Target, the ParE toxin of a type II parDE toxin-antitoxin system from Opitutae: MRIILRREAEIELIAAAQYYESIRPGLGAAFLNEAENAFGALVQFPAQWRVIQANVRRGLLRRFPYAFYYWEKIPREELEILSISHSKRHPLYWISRHES

Starting design, a 90-residue helical minibinder: SRLEEFRKRFKELMAELLRWAKSDESEEEAERQLAAILEGFKELLEEFEPYAAEAKASGTFSPEIEKLLSQLKFMVGALQLMLARARRRR

Backbone model:
């Protein structure tokens, strides 16, 4: 099982990290490290988070108010991260990314 | 102000990145565009560093200047890694 980030999600991750880095040195790195750990956990337990729409699941970071959205690409055995955003953002803002 | 001009250029580069992320370009064209955006951040950092140094020397250094400096350095590093990863896939 392999983790793949959609380009939009990769940029969202970097943008969030640079925001946290501007608040305090090292906080952006802490944010990235937590996201990496959360994505790594998906390799072992891909179904640990609930399906919220179609075959897309919503996970939460532990220490940061951010949600990430992913789905399993069968038969490729890949998990694709479609988006990561503040957890208060509308949970379906990424829907057009999944349809393309 | 000059600081606001730097901030505006930073925001424009971030907007270019967002458009790049949504583009439907070939892998080769996407890599070239990412490299161009990285060069934009490097150029902005190279212009901003002397400005920040002058502000320190004249006692006008502010938290806003410190934040933008940190953001620029972070973006340059992050995009360098991203580009290196894209090039290894080829």
């Amino acid at each position: 099982m392999r983790i793949i980030l959609r380009r939009e999600a990769e940029i969202e991750l970097i943008a969030a990290a640079q925001y946290y880095e501007s608040i305090r040195p090292g906080l952006g790195a802490a944010f990235l490290n937590e996201a990496e750990n959360a994505f790594g956990a998906l390799v072992q337990f891909p179904a640990q988070w609930r399906v919220i729409q179609a075959n897309v699941r919503r996970g939460l970071l532990r220490r940061f108010p951010y949600a990430f959205y992913y789905w399993e690409k069968i038969p490729r055995e890949e998990l694709e991260i479609l988006s990561i955003s503040h957890s208060k953002r509308h949970p379906l803002y990424w829907i057009s990314r999944h349809e393309s | 102000s000059r600081l606001e001009e730097f901030r505006k250029r930073f925001k424009e580069l971030m907007a270019e990145l967002l458009r790049w992320a949504k583009s439907d370009e070939s892998e080769e064209e996407a890599e070239r565009q990412l490299a161009a955006i990285l060069e934009g951040f490097k150029e902005l950092l190279e212009e901003f560093e002397p400005y920040a140094a002058e502000a320190k020397a004249s006692g006008t250094f502010s938290p806003e200047i410190e934040k933008l400096l940190s953001q620029l350095k972070f973006m340059v590093g992050a995009l360098q890694l991203m580009l290196a990863r894209a090039r290894r896939r080829r």

The site is a helical face of the target, with hydrophobic Ile11 and Ile14 in the middle, Arg7, Glu8 and Glu10 toward one end, and Ala17, Gln18, Glu21 and Ser22 toward the other. The binder meets it with helices 1 and 3. All structures here are predicted, and every verdict on binding comes from scoring those models, not from experiment. Mutations are always in the binder, and each trial is compared with the parent, the best design so far.

Trial 1 changes Leu17 to Met in helix 1 and Ser70 to Pro in helix 3, and predicted binding is essentially unchanged. Met17 lies against the target's Ile11 as leucine does, a reasonable exchange of hydrophobic side chains. Ser70 only grazes the target's Glu21, and proline makes no lasting contact. Some packing on the target's Glu8 and Ser22 is lost, while binder Arg89 reaches target Ile4.

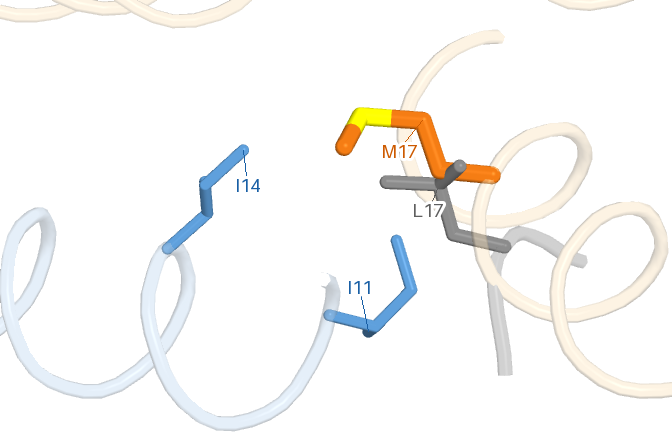
Leu17 to Met near Ile11 and Ile14, with the old side chain gray, the new one orange and the target's residues blue. The close-ups each come from a single predicted structure, whose polar contacts are dashed; the discussion ignores those that don't recur across predictions.

Trial 2, Ala21 to Gly with Lys67 to Ser, ranks higher. In helix 1, losing the methyl group leaves only light contact with the target's Arg7, Glu8 and Ile11. In helix 3, Ser67 hydrogen bonds to the backbone of target Ser22, where lysine simply packs against that residue. Binder Phe10 and Met14 now reach target Gln18, and binder Glu66 reaches target Pro25. Smaller side chains may let the helices settle differently, though neither mutation can be credited alone. Both pass into the new parent.

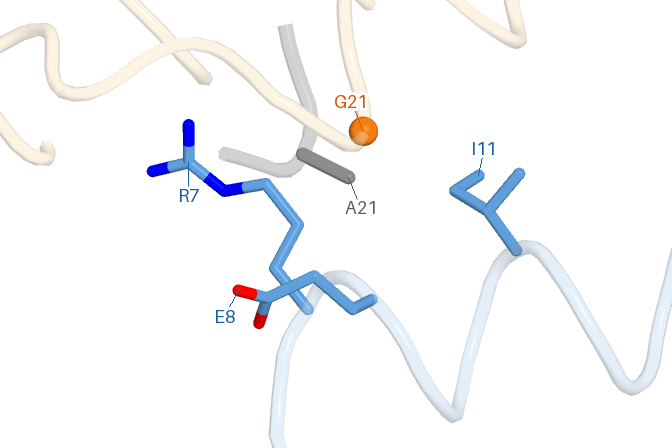
Ala21 to Gly beside the target's Arg7, Glu8 and Ile11.

Trial 3 takes Ser23 to Thr in the loop after helix 1, and ranks level with the parent. Serine hydrogen bonds to the target's Arg7 through both backbone and side chain. Threonine keeps only the backbone bond, so the side-chain bond looks dispensable.

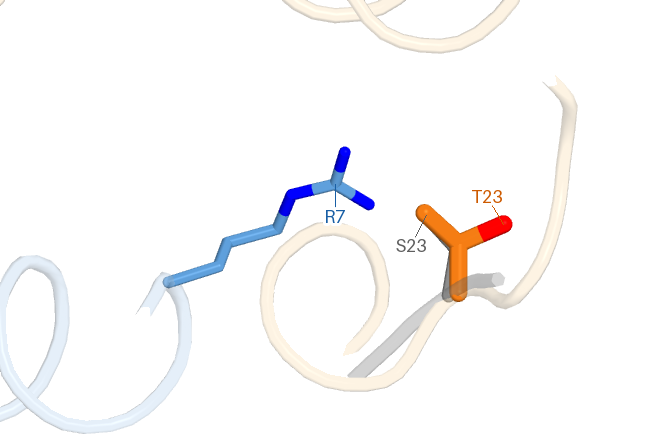
Ser23 to Thr next to the target's Arg7.

In trial 4, Glu25 to Lys and Glu27 to Pro leave predicted binding about where it was. These glutamates, in the loop and early in helix 2, only brush the target's Arg7. Lys25 does the same and Pro27 has no steady contact, so there is probably little charge attraction to lose.

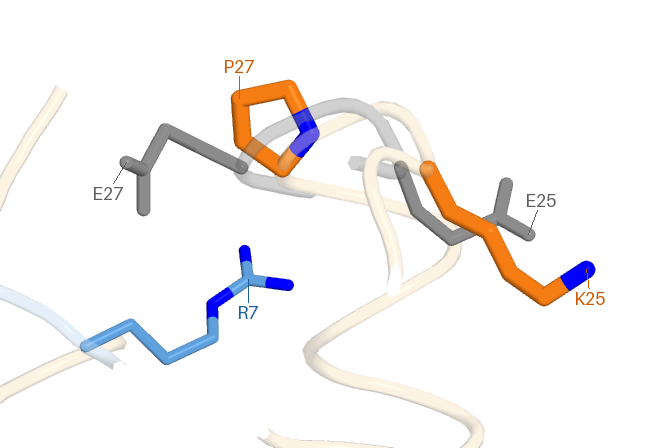
Glu25 to Lys and Glu27 to Pro near the target's Arg7.

Trial 5 pairs Glu27 to Val with Glu66 to Lys, again with no real change in rank. Val27 gives up the faint contact with target Arg7, and Lys66 in helix 3 sits more loosely on target Pro25 than glutamate does. A salt bridge appears between binder Arg89 and target Glu10, without net benefit.

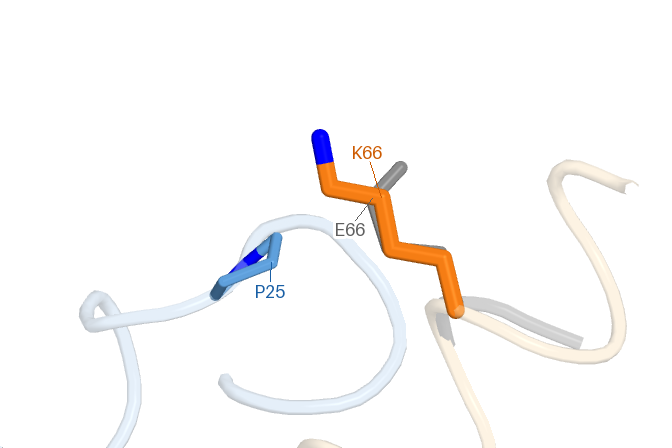
Glu66 to Lys beside the target's Pro25.

Trial 6, Gln71 to His with Phe74 to Lys, ranks far lower. The prediction no longer places the binder with any confidence. In the parent, Gln71 hydrogen bonds to the target's Gln18 and rests on its Glu21 and Ser22, while Phe74 covers its Ala17, Gln18, Glu21, Gly28 and Leu32. Putting a charge on that partly nonpolar patch is a likely cost, but two central helix 3 residues change at once.

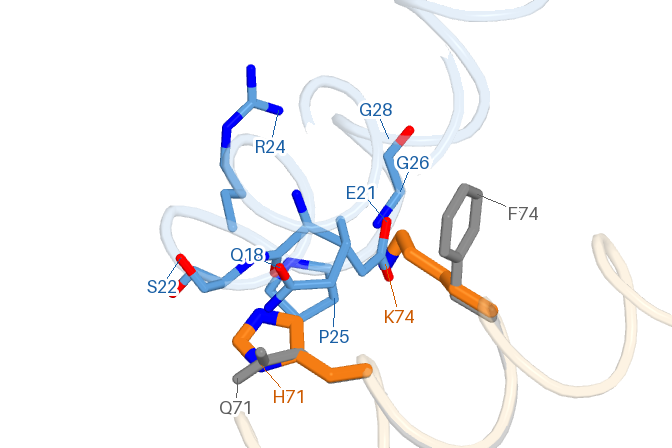
Phe74 to Lys and Gln71 to His, laid onto the parent's pose, near the target's Gln18, Glu21, Ser22 and Gly28.

With Phe74 to Lys and Arg85 to His, trial 7 is inferior by the score. The binder adopts a different pose, with Lys74 against the target's Ala29 and Asn33. Arg85, late in helix 3, forms a salt bridge with target Glu10 in the parent, whereas His85 touches target Ile3 and hydrogen bonds to target Glu36. Both Lys74 variants lose the original pose, suggesting that lysine suits the phenylalanine's patch poorly.

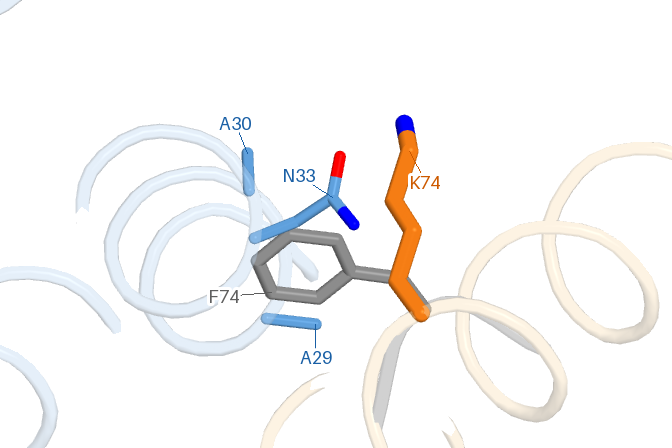
Phe74 to Lys, with the parent laid onto the new pose, near the target's Ala29, Ala30 and Asn33.

Trial 8 makes Phe10 to Trp and Met82 to Tyr, and predicted binding is sharply reduced. Trp10 in helix 1 still meets the target's Gln18, but Tyr82 in helix 3 keeps only target Glu10, losing methionine's contact with target Ile11. Binder Met14 also leaves target Gln18, and binder Glu66 and Ser70 leave target Pro25. Such distant losses suggest a shift in the fit, which either mutation could cause.

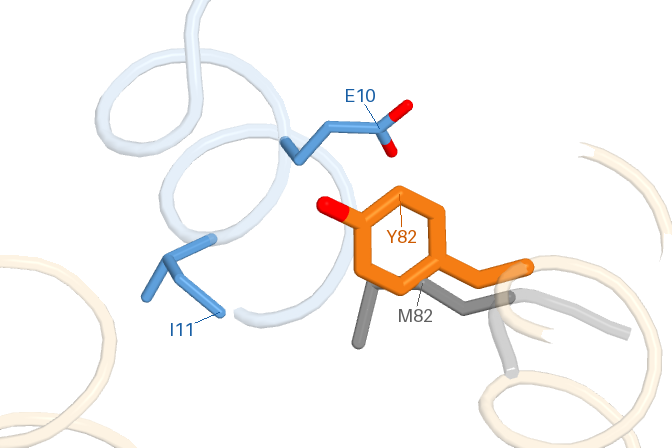
Met82 to Tyr beside the target's Glu10 and Ile11.

Gly21 to Asn and Phe74 to Tyr put trial 9 far below the parent. Asn21 restores packing on the target's Glu8 and Ile11. Tyr74 contacts the target's Ile14, Ala17 and Gln18, but no longer its Glu21, Gly28 or Leu32. The added hydroxyl may push the ring off its patch, or asparagine may crowd helix 1.

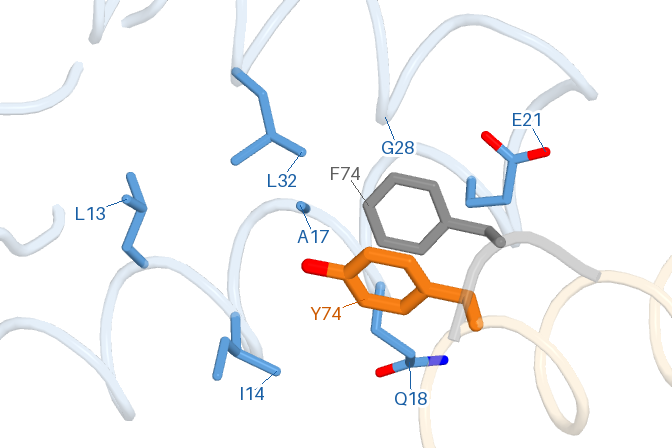
Phe74 to Tyr among the target's Ile14, Ala17, Gln18, Glu21, Gly28 and Leu32.

Trial 10 combines Glu27 to Asp with Gln71 to Thr and roughly ties the parent. Asp27 stays at the fringe of target Arg7. Thr71 packs against target Gln18, without glutamine's hydrogen bond or its reach to target Glu21 and Ser22. That bond is apparently not essential.

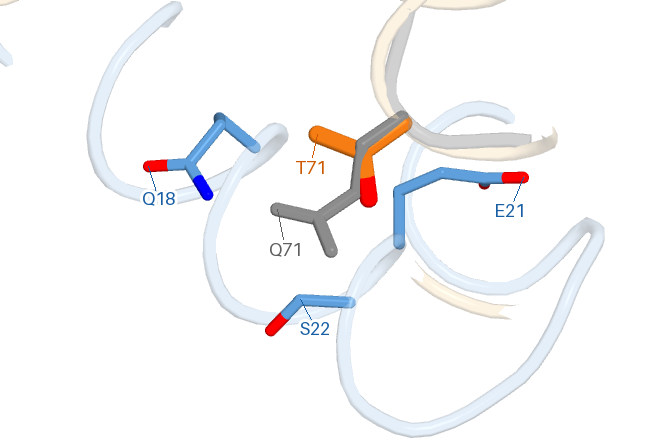
Gln71 to Thr facing the target's Gln18, Glu21 and Ser22.

Trial 11, Gln71 to Gly alone, ranks lower. Glycine hardly contacts the target's Gln18, and new packing of binder Ser67 on target Ser22 does not compensate. Since threonine is tolerated, the position seems to need a side chain covering Gln18. Glycine's flexibility may also weaken helix 3.

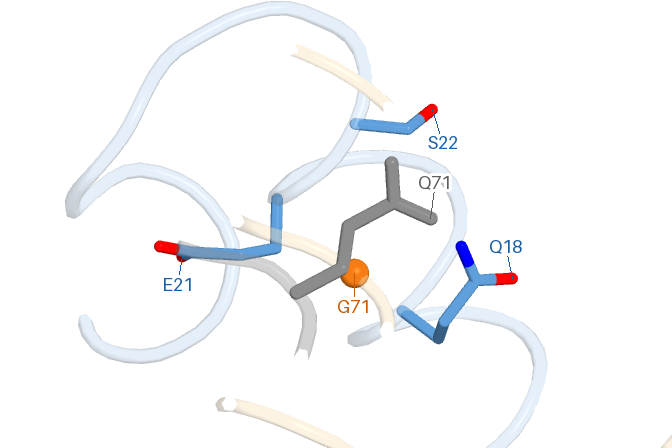
Gln71 to Gly facing the target's Gln18, Glu21 and Ser22.

For trial 12, Glu27 to Tyr, predicted binding is effectively unchanged. The ring finds no steady partner, and only a marginal contact with target Arg7 is lost. Proline, valine, aspartate and tyrosine are all tolerated here, as expected for a position at the edge of this parent's interface.

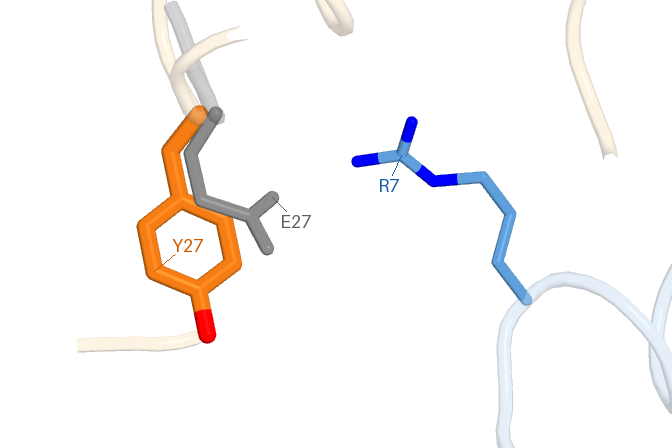
Glu27 to Tyr near the target's Arg7.

Trial 13 changes Leu18 to Phe and Ser70 to Tyr, and is inferior by the score. Phe18 in helix 1 packs on the target's Ile11 and Ala15, which leucine only skims. Tyr70 keeps contact with target Pro25 but loses the hydrogen bond that serine makes to target Glu21 in this parent. Binder Glu66 and Gln71 lose contact with those two residues, so the ring may be crowding this end.

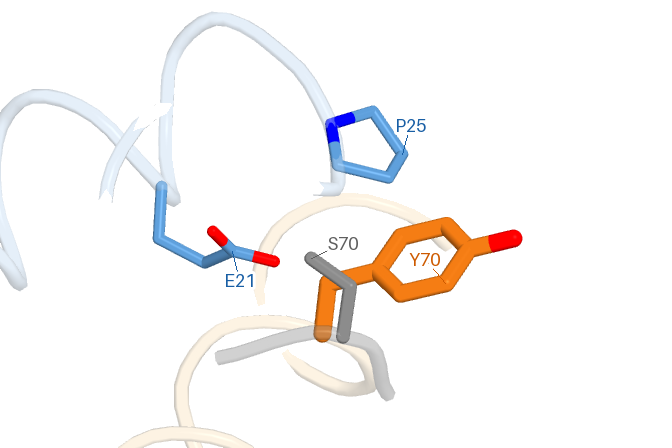
Ser70 to Tyr beside the target's Glu21 and Pro25.

In trial 14, Leu17 to Ala with Ser70 to Met reduces predicted binding greatly. Ala17 still touches the target's Ile11, but binder Trp20 no longer does. Met70 loses both the bond to target Glu21 and the packing on target Pro25, and binder Glu66 and Gln71 loosen again. Bulk at 70 is a recurring suspect, although thinner hydrophobic cover over Ile11 could matter too.

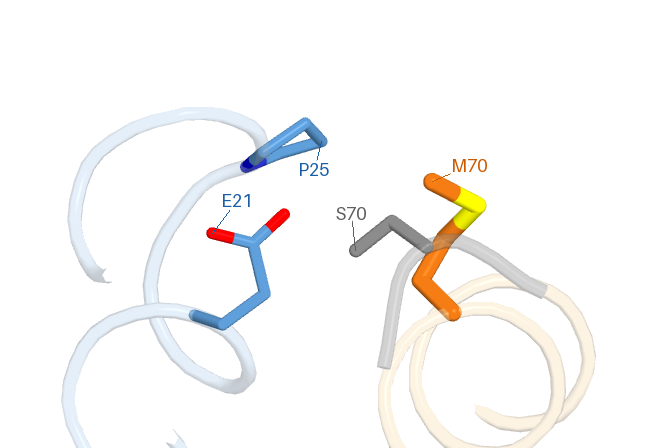
Ser70 to Met beside the target's Glu21 and Pro25.

Trial 15, Leu18 to Lys with Arg85 to Lys, is superior by the score. Like leucine, Lys18 only skims the target's Ile11 and Ala15. Lys85 makes no steady contact in this model, so the salt bridge to target Glu10 goes, while binder Met14 gains packing on target Ala15. These contacts do not really explain the gain. Both lysines are carried forward.

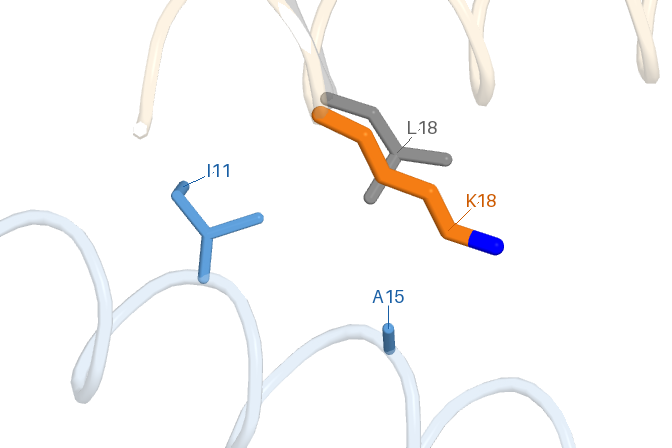
Leu18 to Lys near the target's Ile11 and Ala15.

Trial 16 makes Lys22 to Val and Met82 to Phe, and ranks alongside the new parent. At the end of helix 1, either residue just grazes target Glu8. Phe82 covers the target's Glu10, Ile11 and Ile14, as methionine does in this parent. A ring can therefore fit at 82, which hints that trial 8 suffers from the tyrosine hydroxyl or from Trp10.

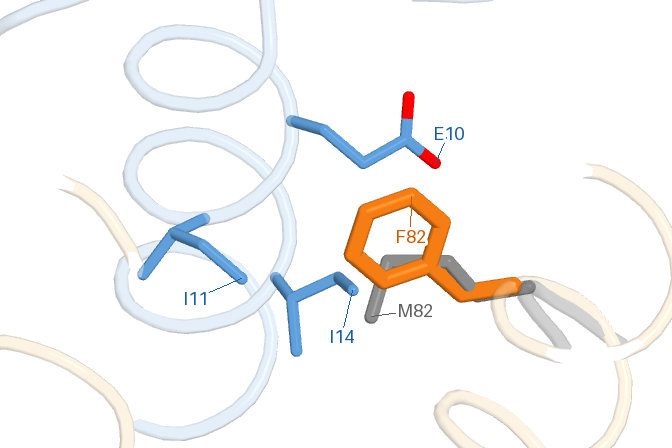
Met82 to Phe against the target's Glu10, Ile11 and Ile14.

With Trp20 to Leu in trial 17, predicted binding is improved. Leucine, late in helix 1, keeps the packing on the target's Arg7 and Ile11 and adds a backbone hydrogen bond to Arg7. That arginine also gains a bond from the binder's Glu25 backbone, a salt bridge with its Glu27 and packing from its Ala30. Removing the bulky indole probably lets it nestle into the loop between helices 1 and 2. This becomes the parent.

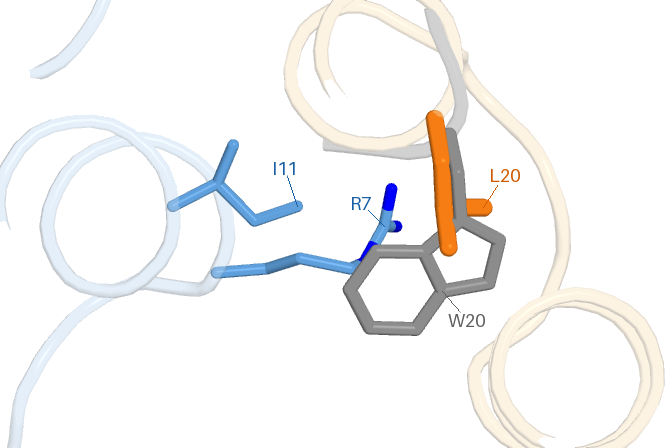
Trp20 to Leu beside the target's Arg7 and Ile11.

Trial 18, Phe74 to Leu with Met82 to Ser, ranks about the same. Leu74 keeps the target's Ala17, Glu21 and Gly28, and picks up its Ala29 in place of Gln18 and Leu32. Ser82 trades hydrophobic packing for a hydrogen bond to target Glu10, and binder Ser67 loses its bond to target Ser22. Position 74 apparently need not be aromatic.

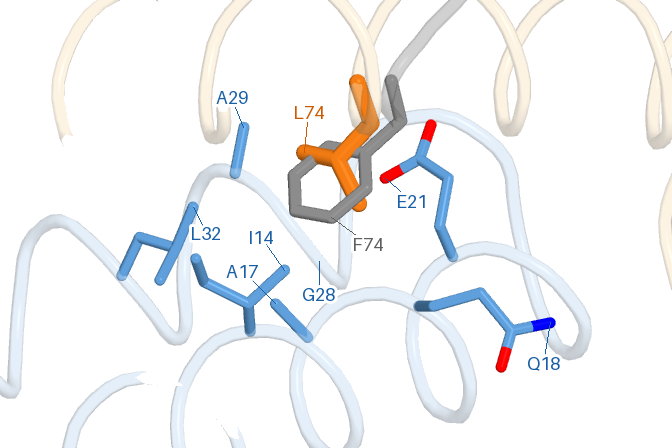
Phe74 to Leu among the target's Ala17, Gln18, Glu21, Gly28, Ala29 and Leu32.

The best design overall comes from trial 17: SRLEEFRKRFKELMAELKRLGKSDESEEEAERQLAAILEGFKELLEEFEPYAAEAKASGTFSPEIESLLSQLKFMVGALQLMLAKARRRR

It carries Leu18 to Lys, Trp20 to Leu, Ala21 to Gly, Lys67 to Ser and Arg85 to Lys, and ranks far higher than the start, with a confidently predicted interface. In this model Lys85 does form a salt bridge with target Glu10.

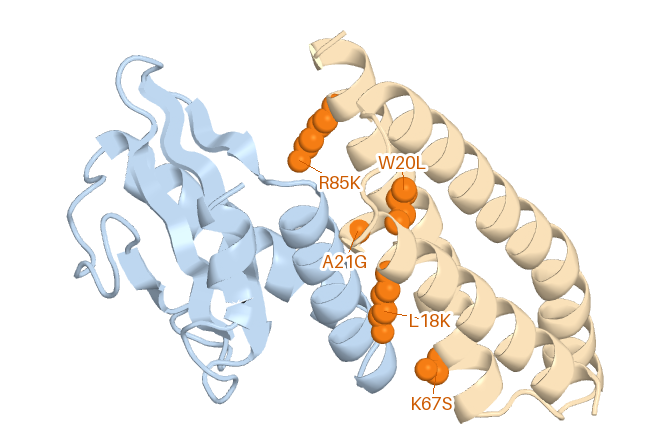
The final complex, with the target pale blue, the binder pale orange and side chains that differ from the start as orange spheres.

The predictions favor a binder that makes room for the target's Arg7: leucine over tryptophan at binder position 20, with backbone hydrogen bonds from 20, 23 and 25 and a glutamate at 27 to meet the charge. The target's Ile11 and Ile14 are covered by the binder's hydrophobic Leu17, Leu20, Met75, Ala78, Leu79 and Met82, although 82 also accepts phenylalanine or serine in the combinations tried. Binder Phe10 and Met14 rest on target Gln18.

At the other end, the models favor a nonpolar side chain at 74, phenylalanine or leucine, over the target's Ala17 and Gly28, and glutamine or threonine at 71 against its Gln18. Small residues at 21, 67 and 70 accompany the best-ranked designs. Glycine at 71 is the clearest thing to avoid. Lysine or tyrosine at 74, tyrosine or methionine at 70, and Trp10 together with Tyr82 also look unfavorable, with the caution that all of these are seen only in double mutations.